Minibinder variants against an MBL fold metallo-hydrolase

Target, an MBL fold metallo-hydrolase from the Terrabacteria group: MPVYVHVIDHPDGRVLVDTGFTEVHPAAADLDPRPFPLDEQGFDLASVDLVVNTHLHFDHCGGNHLFPGTPIHVQRRELHDARTQDGYTIPEWVDPPGVTYVEVDGELELLPGIRLLPAPGHTPGSQIVVIDDVAGPVVIAGDTAVWFGELDDPQTEGQRLIRSLEPDQVWLAHEHEPWRPTAPSTTPE

Starting binder, 88 residues: GRKKVRIRAIAAADFAPDEEEFRRKMRERRRARDRNPDPRERRRKTQDNQMIEEAFEEKMEERRRNGPRRPEPGVEHEIEVEIDDPRQ

A model of the two together, with the target as the first chain:
């Protein structure tokens, strides 16, 4: 499974949504993990003005340590759960030295046309990023859906929220292609 | 006015398909189906679940036969969109 992070180049700043991971931790070794650290790819870490964590599972926050002093926006509930629940994530990756969280409580307009919305389901404190494209919303969903089919038959509050936005496309962390709504069927009568 | 925004997907890692998480999600989907009182909806959900199971099994089979499709480091997908910013 791929682990994608998403970059939004906005006139008011560069936003990075999730951070992957940069090393193999023993707790995840059975998944045969292979990190592609952003800085080792020639990505300019200093160019990032804002970070968003959709949630704090290890494959979404494991690169947070690359961004000391940069504000990392996460839902208050998610940060609480990640710090207090056993087996939730890799605890040493949530609070590495120099990481600065901005706790979000509910909906936030991060930049003009860029919103953070609570999307509970995968975790209670999960959030999505909505880019208000004039042609129809683009959603960066993290793991609110892990596989394409989950949006075709929503099971969670977060998945139903995504569908209610009528998005033009949904970008997932673990699929190579964006999800797009299925076109209406044209059945001969 | 209208301002341009670019969105990129960058591969930051990969790992093996998580069979445990998949089985857990499929169990929950089957339970939700079984709780639905409408037989037409239960049949539709059975078909949806079957499609998801077949897609996941195909990913597992491709990994066994050909090795995984692994992302390469770098930009996988990029689009440009427009937002309305009344401030500028």
């Amino acid at each position: 499974m791929p682990v994608y992070v998403h970059v939004i180049d906005h006139p008011d700043g560069r936003v990075l949504v999730d951070t992957g991971f940069t090393e193999v931790h023993p707790a995840a070794a059975d998944l045969d993990p292979r990190p592609f650290p952003l800085d080792e790819q020639g990505f300019d870490l200093a160019s990032v003005d804002l970070v968003v964590n959709t949630h704090l599972h290890f494959d979404h926050c494991g690169g947070n340590h690359l961004f000391p002093g940069t504000p990392i926006h996460v839902q208050r509930r998610e940060l609480h759960d990640a710090r207090t629940q056993d087996g939730y994530t890799i605890p040493e990756w949530v609070d590495p030295p120099g990481v600065t969280y901005v706790e979000v409580d509910g909906e936030l307009e991060l930049l003009p046309g860029i919103r953070l919305l609570p999307a509970p389901g995968h975790t209670p404190g999960s959030q999505i990023v909505v880019i208000d494209d004039v042609a129809g919303p683009v959603v960066i969903a993290g793991d609110t859906a892990v596989w394409f089919g989950e949006l075709d038959d929503p099971q969670t509050e977060g998945q139903r929220l995504i569908r209610s936005l009528e998005p033009d496309q949904v970008w997932l962390a673990h699929e190579h292609e964006p999800w797009r709504p299925t076109a209406p069927s044209t059945t001969p009568e | 006015g209208r301002k341009k925004v670019r969105i990129r997907a960058i591969a930051a890692a990969d790992f093996a398909p998580d069979e445990e998480e998949f089985r857990r999600k499929m169990r929950e989907r089957r339970r939700a189906r079984d709780r639905n009182p409408d037989p037409r909806e239960r049949r539709r959900k059975t078909q949806d679940n079957q499609m998801i199971e077949e897609a996941f099994e195909e990913k597992m089979e491709e990994r066994r036969r050909n090795g995984p499709r692994r992302p390469e480091p770098g930009v996988e997908h990029e689009i440009e969109v427009e937002i309305d910013d009344p401030r500028q």

The site ran along the target's N-terminal strand, Met1 to Asp9, which paired with the binder's first strand through backbone hydrogen bonds. The binder's second strand lay over target Trp171, and its two helices started out near target Trp147 and Asp153. All structures and binding effects here were computed, so they are plausible estimates rather than measurements.

Trial 1 made Lys25Arg in the binder's first helix, where lysine touched target Trp147 and formed a salt bridge with Glu150. Predicted affinity held steady, and the start remained the incumbent, the best design so far. Arginine kept those partners and added hydrogen bonds to target His122 and the Asp143 backbone, with no evident benefit.

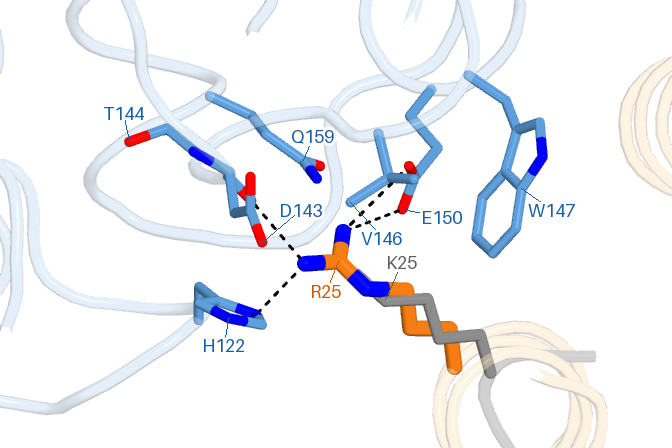
Lys25Arg near target His122, Asp143, Trp147 and Glu150, with the old side chain gray, the new one orange and target residues blue. Each close-up shows one of several predicted models, with close polar atoms joined by dashes; the text goes by what most predictions agree on, which may be fewer bonds.

Trial 2 combined Pro71Val/His77Met. The loop proline rested against target Pro2 and Phe36, and the second-strand histidine against Trp171 and Pro178. The pair ranked level with the incumbent and was set aside. Both replacements kept the same neighbors, suggesting an even exchange of packing.

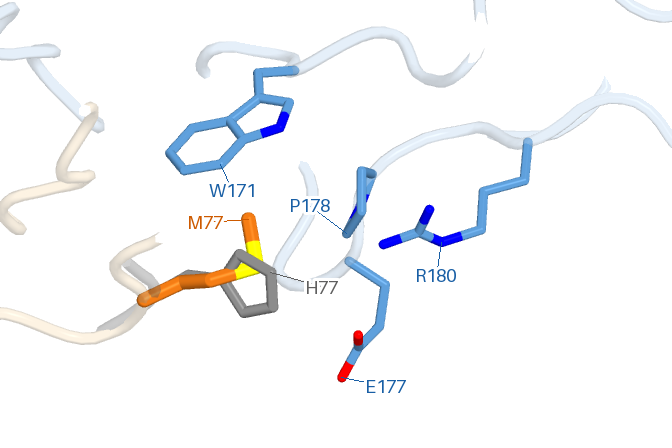
His77Met beside target Trp171, Glu177 and Pro178.

Trial 3 tested Gln47Ala/Pro71Ala, changing the same proline and a second-helix glutamine with no consistent target partner. Predicted affinity increased, and both mutations were carried forward. Ala47 touched target Asp86, while Ala71 gave up target Phe36 and made a backbone hydrogen bond to Arg34. Removing the proline ring may have let the loop settle, but neither mutation was tested alone.

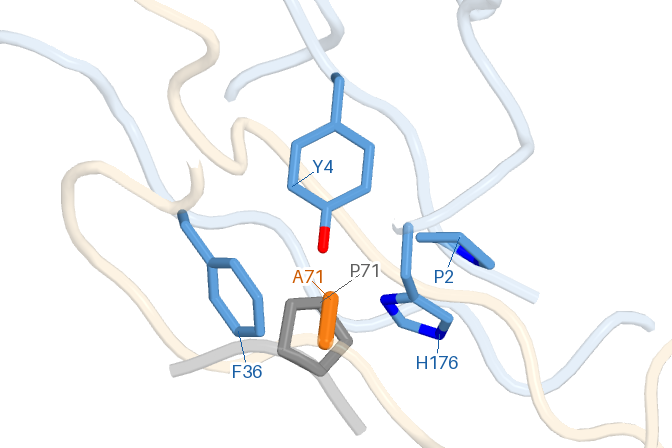
Pro71Ala near target Pro2, Tyr4, Phe36 and His176.

Trial 4 introduced Val5Lys/His77Tyr. The first-strand valine touched target His10; the histidine lay against target Trp171 and Pro178 and now hydrogen-bonded to Glu177 and the His176 backbone. The variant ranked far lower and was dropped. Tyr77 retained only Trp171, and Lys5 reached target Ile131. Lost hydrogen bonds, a charge beside a nonpolar side chain, or both could have been responsible.

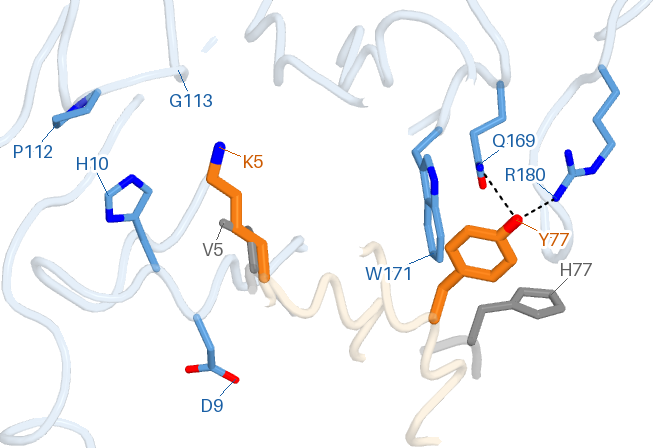
Val5Lys/His77Tyr with target Asp9, His10, Gln169 and Trp171.

Trial 5 made Ile52Ala in the second helix. This isoleucine, next to target Gly149 at the start, lay against Ala27, Ala28 and Leu31 in the incumbent's model. The truncation was predicted to be harmless but was not retained. Alanine had no lasting target contact, so that packing seemed dispensable.

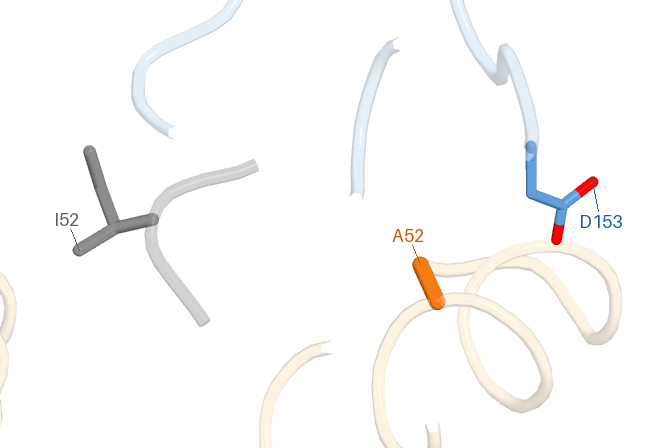
Ile52Ala with target Asp153, the old binder superimposed on the new pose.

Trial 6 reversed a first-strand charge with Arg8Glu. Arginine paired with the target's Val7 backbone and formed a salt bridge with Asp9, close to the like-charged Arg14. The ranking hardly moved, and the incumbent stayed. Glutamate preserved the backbone pairing but sat near acidic Asp9, perhaps trading one repulsion for another.

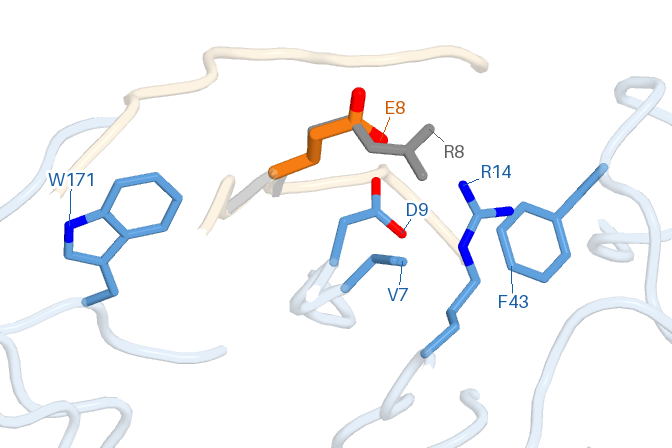
Arg8Glu beside target Val7, Asp9 and Arg14.

Trial 7 combined Val5Tyr/Pro73His, replacing the valine next to target His10 and a loop proline against target Phe36 and Gln41. By the score the pair was far inferior, and it was discarded. His73 kept the proline's partners. Tyr5 spread across target Ile8 to Pro11 and Ile131, while binder Arg2, Ile83 and Asp85 lost contacts. Together with trial 4, this suggested little room at position 5, although both trials included a second mutation.

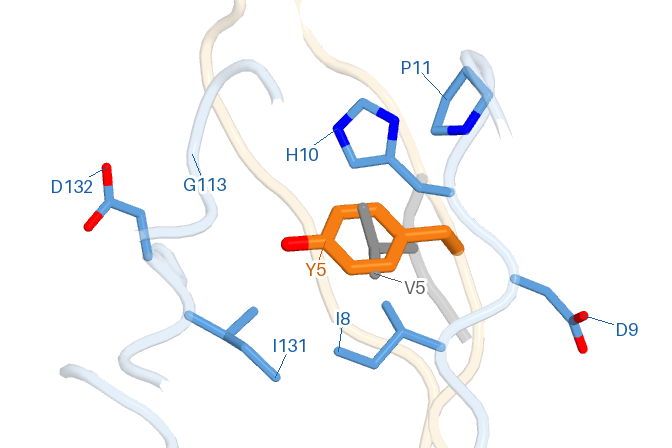
Val5Tyr among target Ile8, Asp9, His10, Pro11 and Ile131.

Trial 8 made Glu54Arg in the second helix, where glutamate had no regular contact with the target. This variant ranked higher and became the incumbent. Arginine hydrogen-bonded to the backbone of target Gly87, although binder Lys59 lost a salt bridge to target Asp59. The likely advantage was a long side chain that could donate a hydrogen bond to a loop carbonyl, as glutamate could not.

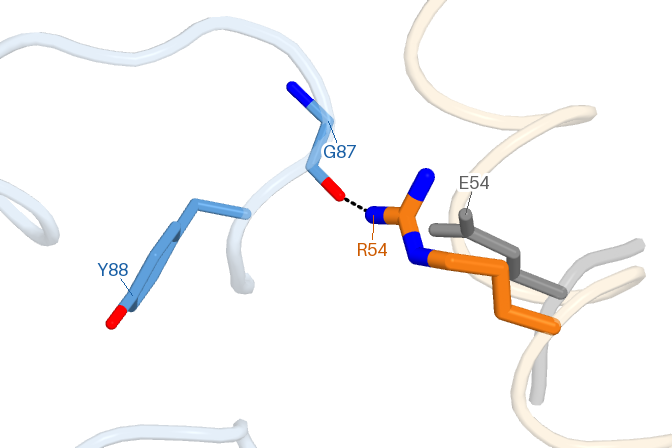
Glu54Arg near target Gly87 and Tyr88.

Trial 9 applied the same exchange farther along the helix, Glu61Arg, where glutamate only grazed target Trp147. It was expected neither to help nor to hurt, and was left out. Arginine met target Val146 and formed a salt bridge with Glu150, possibly gaining no more than it cost to shed water from the charges.

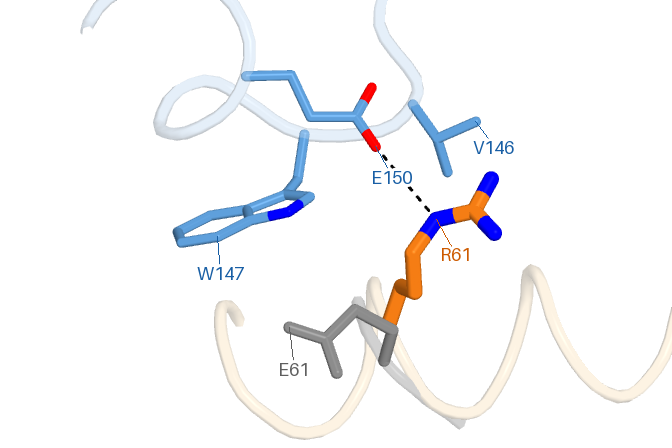
Glu61Arg beside target Val146, Trp147 and Glu150.

Trial 10 changed both ends of the first strand with Arg2Ile/Phe15Trp. Arginine touched target Val134, and phenylalanine sat among target Val3, Phe21, Leu31, Pro33, Phe58 and Asp59. Predicted affinity was about the same, so neither was kept. Ile2 scarcely reached Val134, while Trp15 preserved the backbone bond to target Met1 and most of the packing. This largely nonpolar patch apparently accepted a bigger ring without rewarding it.

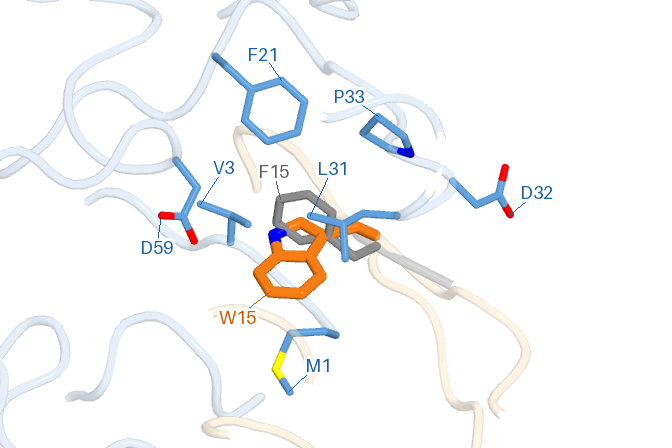
Phe15Trp among target Met1, Val3, Phe21, Leu31 and Pro33.

Trial 11 tested Glu62Tyr in the second helix, where glutamate touched target Met1 and lay near acidic Glu175. The result was roughly a tie, leaving the incumbent in place. Tyrosine removed the like-charge pairing, contacted target Met1, Pro2 and His174, and hydrogen-bonded to the His174 backbone. These contacts did not explain the lack of gain.

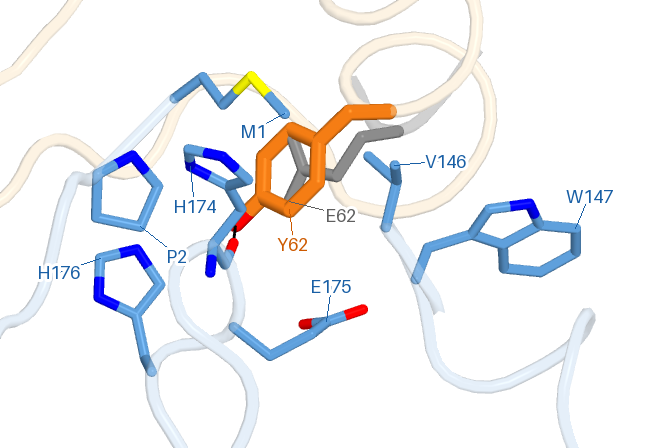
Glu62Tyr near target Met1, Pro2, His174 and Glu175.

Trial 12 made Ile79Ser in the second strand, where isoleucine leaned on target Trp171. The mutation was neutral by the score and was not adopted. Serine still touched Trp171 and added a hydrogen bond to target Gln169, which may have offset its smaller nonpolar surface.

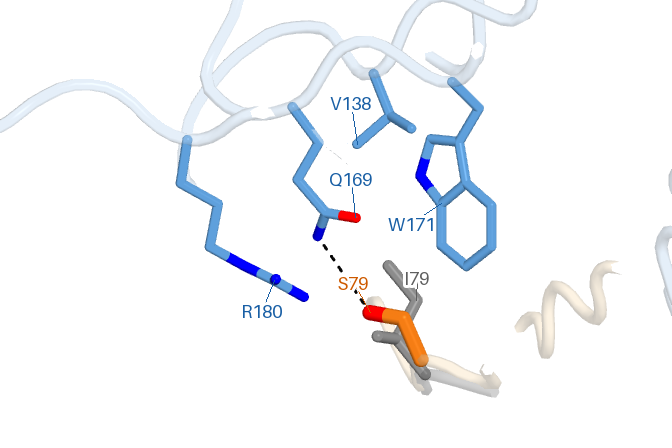
Ile79Ser beside target Val138, Gln169 and Trp171.

Trial 13 introduced Ile10Met in the first strand. Isoleucine paired with the backbone of target Val5 and touched Val7 and Phe43. The variant ranked alongside the incumbent, which stood. Methionine lost Val7 but kept Phe43 and the backbone bond, presumably enough to hold the strand in place.

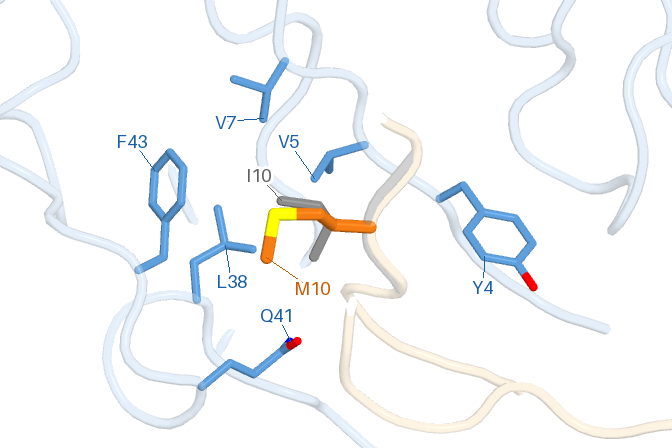
Ile10Met near target Val5, Val7 and Phe43.

Trial 14 made Lys59Ile in the second helix, where lysine now touched only target Met1. The mutation was predicted to be helpful and joined the incumbent. Isoleucine contacted both Met1 and Leu31 of the target, and binder Glu62 gained a hydrogen bond to the Met1 backbone. A hydrophobic side chain probably suited these neighbors better than a lysine without its salt bridge.

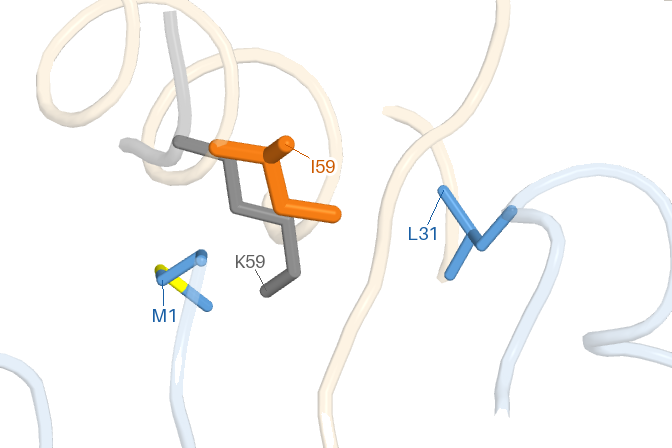
Lys59Ile with target Met1 and Leu31.

Trial 15 tested Phe15Ile, replacing the ring that lay in the target patch around Val3, Phe21 and Phe58. Predicted affinity changed little, and phenylalanine stayed. Isoleucine no longer reached target Phe58 or Asp59 but kept Val3, Phe21, Leu31, Pro33 and the backbone bond to Met1. Nonpolar bulk therefore seemed sufficient, with or without a ring.

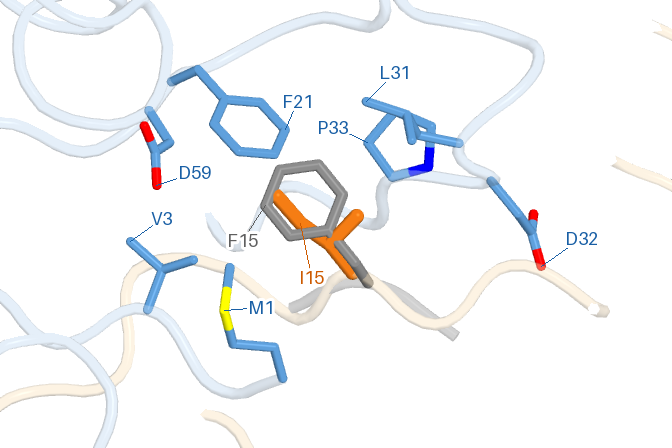
Phe15Ile among target Val3, Phe21, Leu31, Pro33 and Asp59.

Trial 16 made Arg43Lys in the second helix, where arginine formed a salt bridge with target Asp86. The two designs ranked about equally, and the incumbent was retained. Lysine made the same bridge, so either positive side chain appeared to serve.

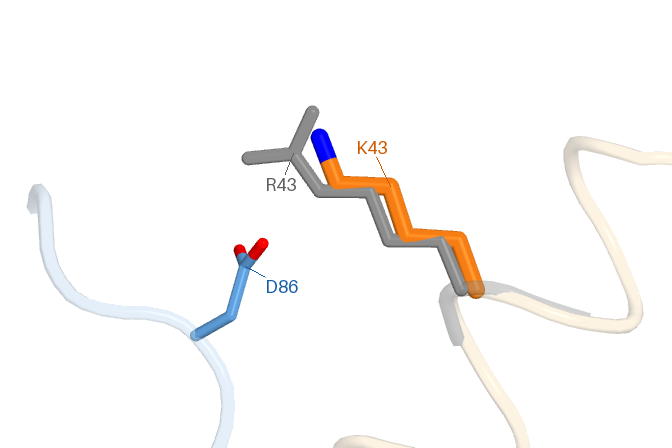
Arg43Lys beside target Asp86.

The best design overall carried Gln47Ala/Glu54Arg/Lys59Ile/Pro71Ala. It ranked far higher than the start, and its interface was predicted with confidence.

Final binder: GRKKVRIRAIAAADFAPDEEEFRRKMRERRRARDRNPDPRERRRKTADNQMIERAFEEIMEERRRNGPRRAEPGVEHEIEVEIDDPRQ

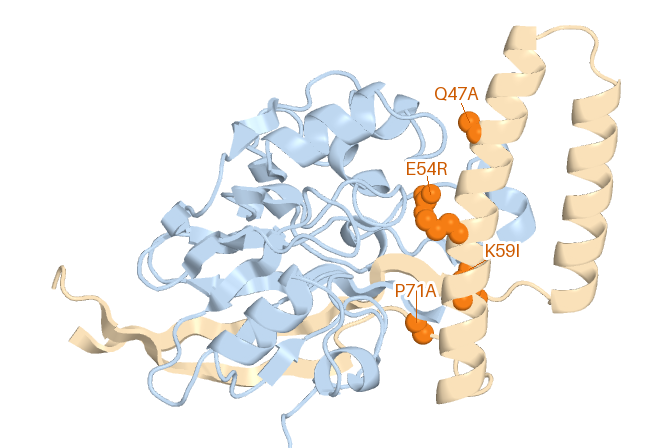
The final complex, with the target pale blue, the binder pale orange and the side chains that differ from the start as orange spheres.

Taken together, the predictions favored a binder whose residues 6 to 15 paired with the target's N-terminal strand, with Ile7, Ala9, His77 and Ile79 covering target Trp171. Nonpolar side chains of varied shape served at binder positions 10 and 15. On the second helix, the predictions preferred arginine at 54, reaching the backbone of target Gly87, and hydrophobic isoleucine at 59, against target Met1 and Leu31. Alanines at binder positions 47 and 71 were favored as a pair.

Extra polar contacts from binder positions 25, 61 and 62 brought no predicted gain, and positions 8, 43, 52 and 79 tolerated the substitutions tried. The combinations to avoid put a long charged or bulky residue at binder position 5 while also replacing His77 or Pro73. Because those effects were not separated, the predictions favored keeping Val5, Pro73 and His77.